The starting design is a 71-residue minibinder with three helices, set against a copper(I)-binding protein from Rhizobiaceae.

Target sequence: MHRLFAIFLLLLPLPALAHDFKAGDLVIDHPKIVETPPGAKVAAGYLTVVNSGSVDDRLVAIESTAVPRVEMHASKIVDGVASMKQMTDGFAVPAGKTVGLGEDGTHAMFMDLDRQLKAGEKIDAVLVFEKAGRVNVVFNVEKRSAKKNESHEQH

Starting design: QEVVRLSEEQKEELIEYIEEFIEDARENPDGEAFDQLIIFAEIARGSGDPELQRLVRRFYYVIFYYFLRRQ

A model of the two together, with the target as the first chain:
Amino acid sequence: MHRLFAIFLLLLPLPALAHDFKAGDLVIDHPKIVETPPGAKVAAGYLTVVNSGSVDDRLVAIESTAVPRVEMHASKIVDGVASMKQMTDGFAVPAGKTVGLGEDGTHAMFMDLDRQLKAGEKIDAVLVFEKAGRVNVVFNVEKRSAKKNESHEQH
Amino acid sequence: QEVVRLSEEQKEELIEYIEEFIEDARENPDGEAFDQLIIFAEIARGSGDPELQRLVRRFYYVIFYYFLRRQ
């Protein structure tokens, strides 16, 4: 009896597929916005793009009727000085690669919010790719990632 | 002007929110933690509240410390 457990795993749908959107050879995985604390006028958003094709692409804009201004930013700390710059050239999505807004200090910034965003909300948006064109997506507003009590034992 | 108006209840909620991020950032300082630091800093500055500003400075040093060690 060899690896019955592995066979069952291959038959189960992956949870991540419930959060993806397709545009040609691109799969946009898990567009999310981190819920805002009281007083925030901006929110950070993240997504992953899987480019299974042979053509390089580039995410050049994110648009939403629910949020008046969305920008892509790159952040870094150099010698104790924090900086954040708009990615005016967009976000590269090379052929055959998986890349993410959220890697290397990159993110989407949802700006000029007129209200707090709470976990469980959905924000409609359009991703604008240089080659693949316009892709309708939904950003899920989620609680911040919590790495707590992973050593906590199950009863 | 982006003036942040916080009730006492909102201030307490925000403090708890920031303290949880500080603890998470000690274990896993990443780009999401840095993005939240910037958001918290803007709220604290707009409020003028010294307790919030001190807390945000603590968060900044947690991220700065871990970021430098990874360099």

Helix 1 runs along the target's E35–G39 loop and reaches its R144. Helix 2 lies across that loop and the neighboring strands, hydrogen bonding to target Y46 and H107, while helix 3 meets target I77 and G80. All structures and effects described here come from computation, with nothing measured in the laboratory. Each variant is compared with the template, the best design up to that point. Residues belong to the binder unless identified as the target's.

The first variant, E13Q, removes the charge from a helix 1 glutamate resting against target P38. Predicted affinity is essentially unchanged, and the starting design remains the template. The glutamine only grazes the proline, so neither the charge nor that close contact seems essential.

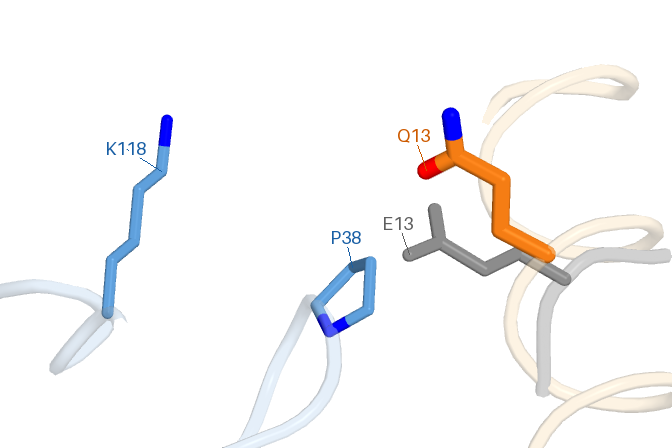
E13Q near target P38 and K118, with the old side chain in gray, the new one in orange and target residues in blue. The close-ups each come from a single predicted structure, whose polar contacts are dashed; the text goes by what most predictions agree on, which may be fewer bonds.

Q10E/F21Y alters two helix 1 residues, Q10 against target P38 and F21 against target R144. It is a better predicted binder and becomes the template. Both new side chains keep the same partners, while F34 loses contact with target S75. Tyrosine preserves an aromatic face for the arginine, but the contacts do not explain the gain or show which mutation supplies it.

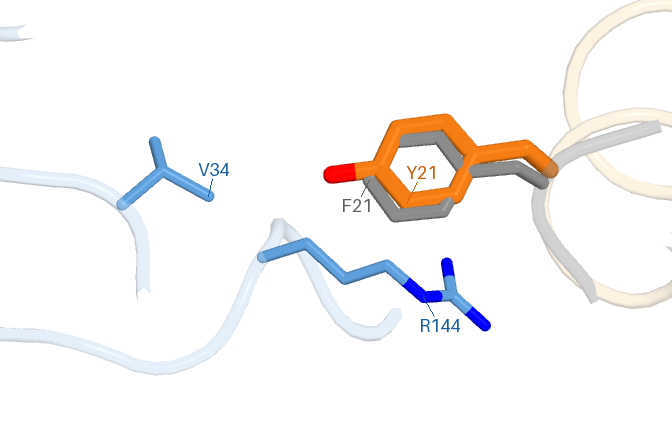
F21Y beside target V34 and R144.

E20H/D24E replaces two helix 1 residues that each form a salt bridge with target R144. Predicted binding is weaker. H20 lies against target A146 and K147 and hydrogen bonds to the A146 backbone, while E24 finds no lasting partner. The binder shifts, and L6, E13 and L14 leave target P37 and P38. New contacts, including a salt bridge from E16 to target K147, apparently cannot make up for these losses.

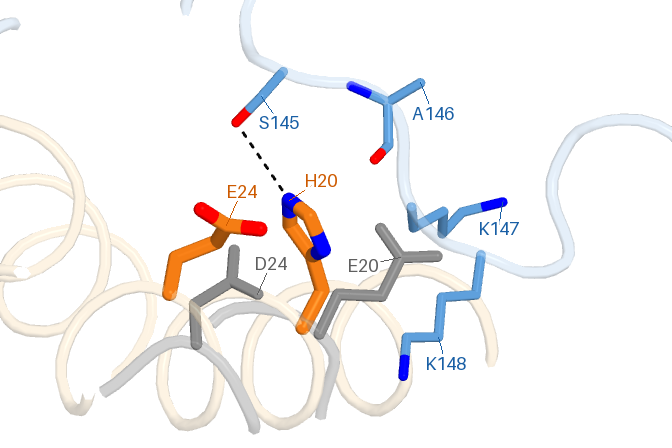
E20H/D24E near target S145, A146, K147 and K148, with the old binder laid onto the new pose.

In Y21K/E32Q, the residues replaced are the tyrosine against target R144 and a helix 2 glutamate that pairs with target K32 and touches target Y46. Predicted affinity falls sharply, and the binder can no longer be placed reliably. A lysine beside an arginine may be repelled, and glutamine cannot form the salt bridge, but the two effects are not separated.

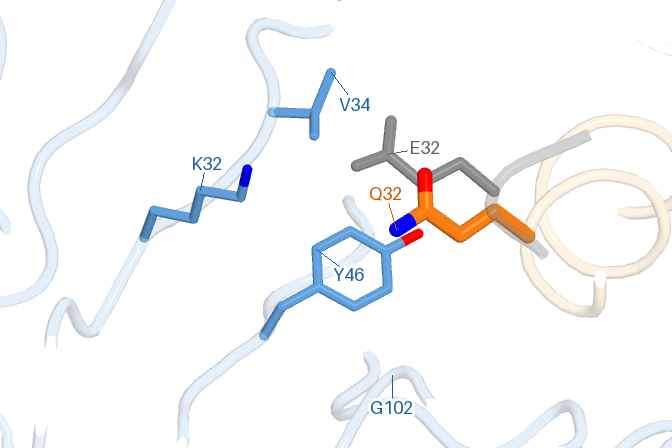
E32Q among target K32, V34, Y46 and G102.

E13Y puts an aromatic ring in place of the glutamate next to target P38. The mutation is computed to be highly unfavorable, leaving the binding geometry uncertain. Since glutamine is tolerated here, the ring's bulk is a likelier cause than the lost charge.

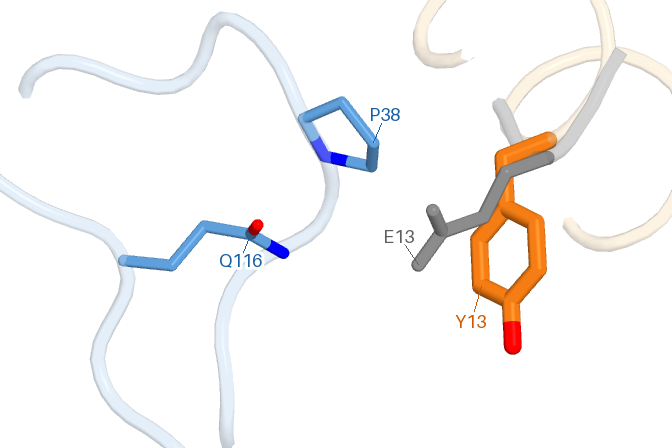
E13Y near target P38 and Q116, with the variant laid onto the earlier design's pose.

E23R/D35I combines a helix 1 position lacking any steady contact with the helix 2 aspartate that hydrogen bonds to target Y46, S75 and H107. Predicted affinity holds level, and the template is kept. R23 also finds no partner. I35 still lies against target Y46 and H107, F34 regains target S75, and E32 loses its salt bridge. Nonpolar contact with the two rings may compensate for the missing hydrogen bonds.

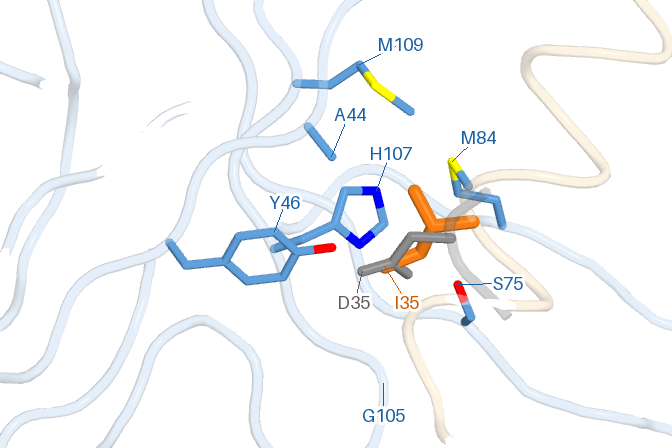
D35I facing target Y46, S75 and H107.

L14Y/E27A changes two helix 1 residues, the leucine on target P37 and a glutamate touching target H152. This is a much poorer predicted binder, with no dependable placement on the target. Tyrosine may be too large for the space beside the proline, though E27A could also contribute.

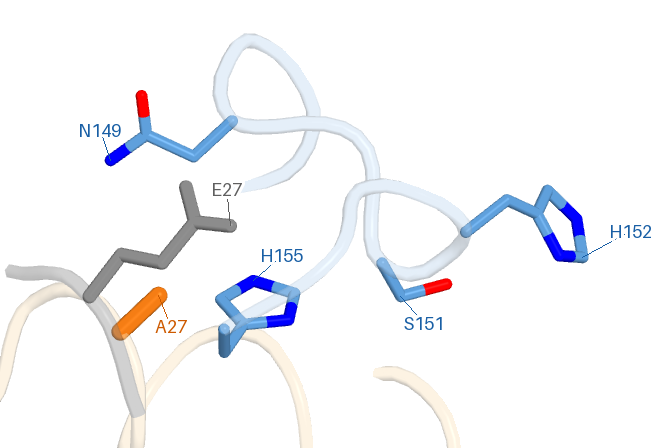
E27A near target N149, S151, H152 and H155.

L14A/D24A shortens both the leucine on target P37 and the aspartate paired with target R144. Predicted binding stays about the same, and neither mutation is adopted. A14 only brushes target P38, and A24 meets target A146. Meanwhile Y17 moves its backbone hydrogen bond from target E35 to T36, and E13 gains a hydrogen bond to target Q116. These adjustments may offset the lost contacts, which include the salt bridge from E32.

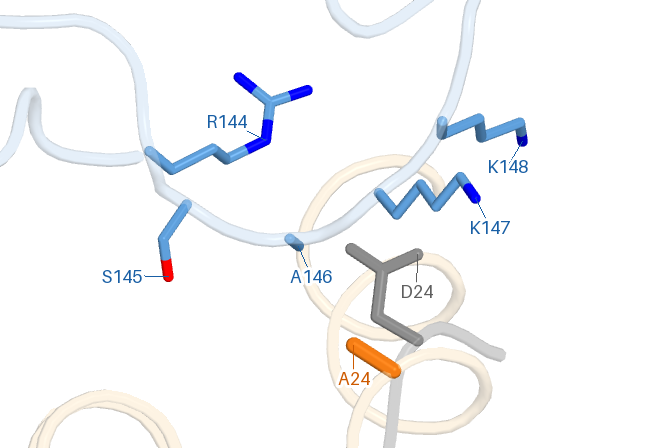
D24A beside target R144, A146 and K147.

D35N/Q36E moves a negative charge one place along helix 2, from the aspartate bonded to target Y46, S75 and H107 to a position just within reach of target V34 and A44. Predicted affinity falls. N35 keeps the bonds to Y46 and H107 but not S75, and E36 makes only glancing contacts. E20 trades target R144 for K147, and L6 leaves target P38. Because uncharged isoleucine is tolerated at 35, the new charge at 36 or these wider changes may be responsible.

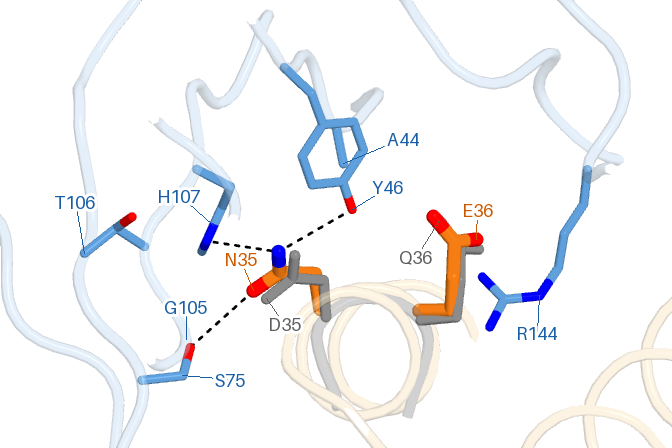
D35N/Q36E near target A44, Y46, S75 and H107.

E27S shortens the glutamate touching target H152. The computed effect is neutral, so the template stands. Serine makes only a faint contact with target K147. The histidine contact seems dispensable, which points toward L14Y as the cause of the earlier drop with L14Y/E27A.

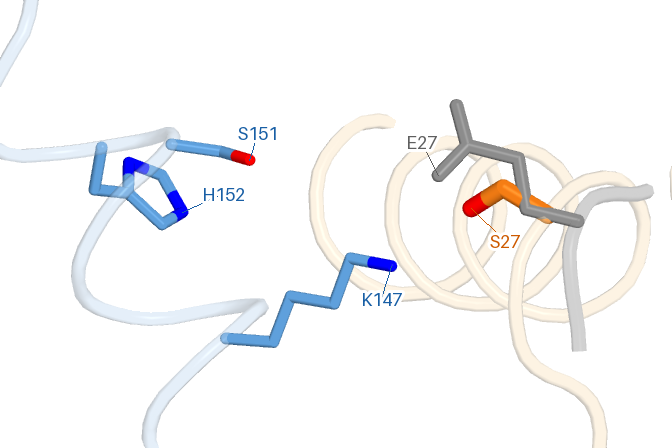
E27S near target K147, S151 and H152.

E13R/F34S reverses the charge beside target P38 and replaces the helix 2 phenylalanine on target I77. Predicted binding is far weaker, and no arrangement of the complex is convincing. Arginine may crowd position 13 as tyrosine seems to, while serine would leave I77 with less hydrophobic cover. Either could account for the result.

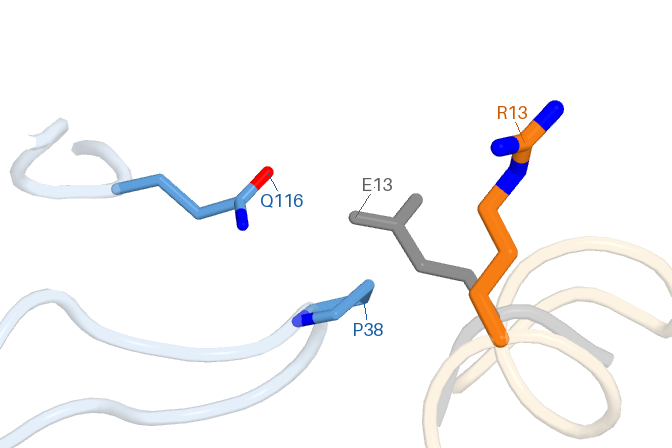
E13R near target P38 and Q116, with the variant laid onto the earlier design's pose.

L6Q/E20M replaces a loop leucine against target P38 and the glutamate paired with target R144. The combination is computed to be strongly unfavorable, and the binder's position becomes uncertain. Glutamine is a less hydrophobic partner for proline, and methionine cannot form a salt bridge, so helix 1 may lose support at two places at once.

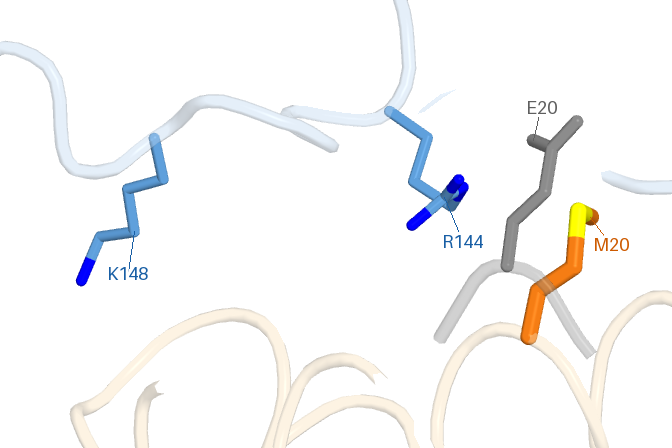
E20M beside target R144 and K148.

E10M/D35G changes the glutamate on target P38 and removes the side chain bonded to target Y46, S75 and H107. The variant is a poorer predicted binder. M10 merely skims target G39, and G35 is almost out of reach of Y46. The binder shifts: E32 gains a hydrogen bond to target S145, but L6, I43 and Y60 lose contacts. Glycine offers neither aspartate's hydrogen bonds nor isoleucine's surface and may loosen the helix, although M10 could share the blame.

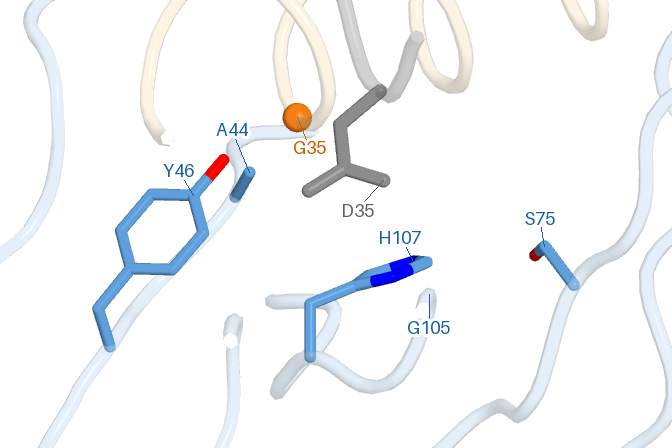
D35G facing target Y46, S75 and H107.

E10D/D30E shortens the acid on target P38 and lengthens a loop acid with no steady target contact. Predicted binding weakens. D10 still touches the proline and E30 still has no partner, so the contacts offer no explanation. Aspartate's lower helix propensity is one possibility.

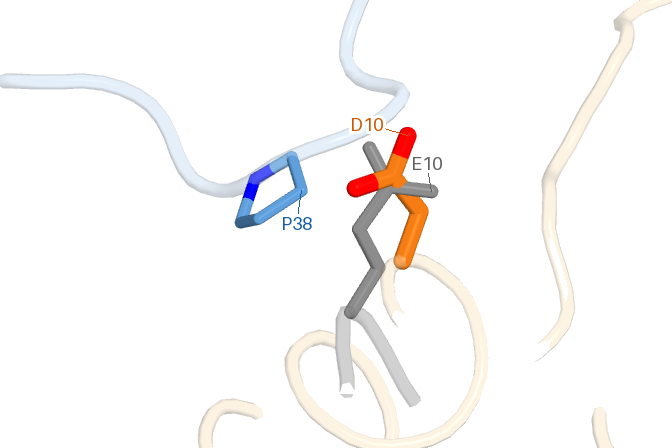
E10D beside target P38.

F34I/I38F swaps two helix 2 side chains, the phenylalanine on target I77 and the isoleucine on target A82 and M84. Predicted affinity rises, and this variant becomes the template. I34 keeps the I77 contact, while F38 spans target A82, S83 and M84. The broader ring probably covers this strand better, even as E32 loses its salt bridge, but neither mutation is tested alone.

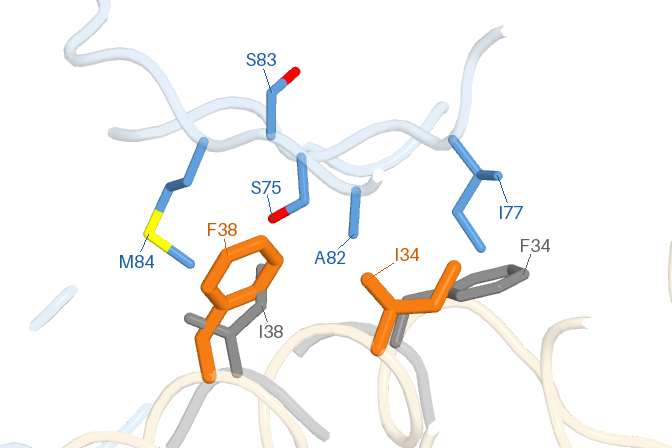
F34I/I38F against target S75, I77, A82, S83 and M84.

Y17W enlarges the helix 1 residue that rests on target P37 and hydrogen bonds to the backbone of target E35. Predicted binding is stronger, and W17 joins the template. The indole gives up that bond but contacts target E35, T36, P37 and R144. I39 also reaches target P37, and Y60 gains a bond to the backbone of target V81. The wider coverage seems to outweigh the losses, including the salt bridge from D24 and the contact between E32 and target Y46.

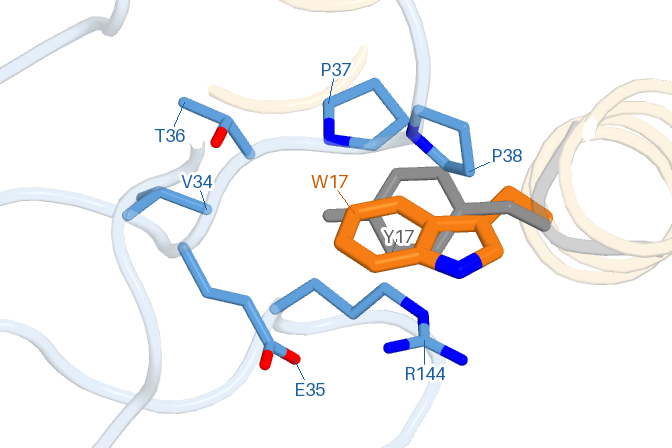
Y17W over target E35, T36, P37 and R144.

G31N/F64D alters a helix 2 glycine that grazes target Y46 and the helix 3 phenylalanine on target I77 and G80. Predicted affinity shows no clear change, and the template is retained. Neither new residue holds a contact, and F67 also leaves I77. This part of helix 3 appears to contribute little.

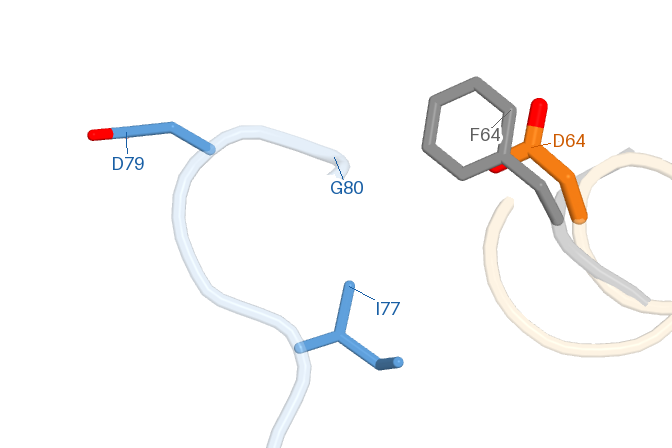
F64D near target I77, D79 and G80.

E20D/F64D shortens the glutamate paired with target R144 and again replaces the ring on target I77 and G80. It is about as good a predicted binder as the template, which stays in place. D20 keeps the salt bridge and adds contacts with target A146 and K148, suggesting that either acid can serve. D64 hardly reaches target G80, L68 takes over from F67 at target I77, and Y60 loses some contacts.

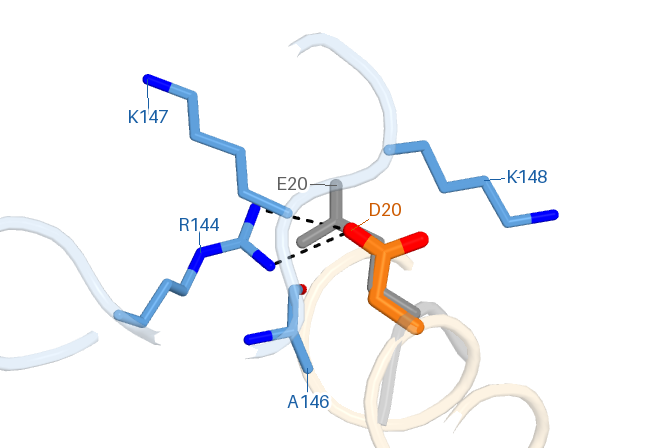
E20D beside target R144, A146, K147 and K148.

The best design overall carries Q10E/Y17W/F21Y/F34I/I38F. It is a far better predicted binder than the starting design, and its interface is modelled with confidence.

Final design: QEVVRLSEEEKEELIEWIEEYIEDARENPDGEAIDQLFIFAEIARGSGDPELQRLVRRFYYVIFYYFLRRQ

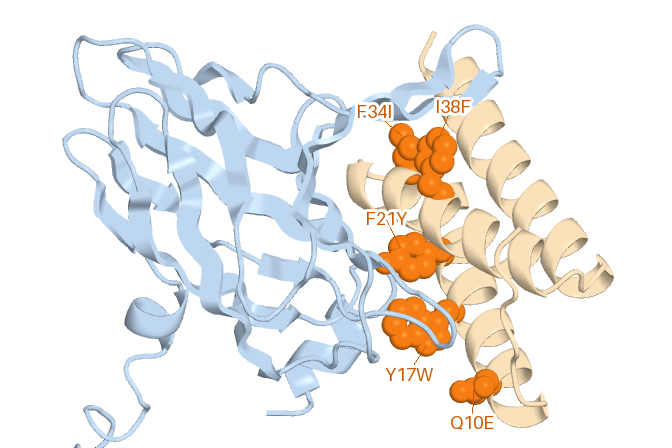
The final complex, with the target in pale blue, the binder in pale orange and side chains that differ from the start as orange spheres.

The predictions favor broad coverage of the target's E35–P38 loop and R144, with tryptophan at binder position 17, an aromatic residue at 21 and an acid at 20. Glutamate is preferred at 10 and leucine at 6, though only paired mutations support this. On helix 2, they favor a hydrophobic residue at 34 for target I77, phenylalanine at 38 for target A82–M84, and aspartate or isoleucine at 35 for target Y46 and H107. I39, F40, I43 and Y60 also sit in the modelled interface but are untested, while positions 24, 27 and 64 appear more forgiving. The predictions argue most directly against tyrosine at 13. With less certainty, they also disfavor arginine at 13, tyrosine at 14, loss of the acid at 20, lysine at 21, serine at 34 and glycine at 35.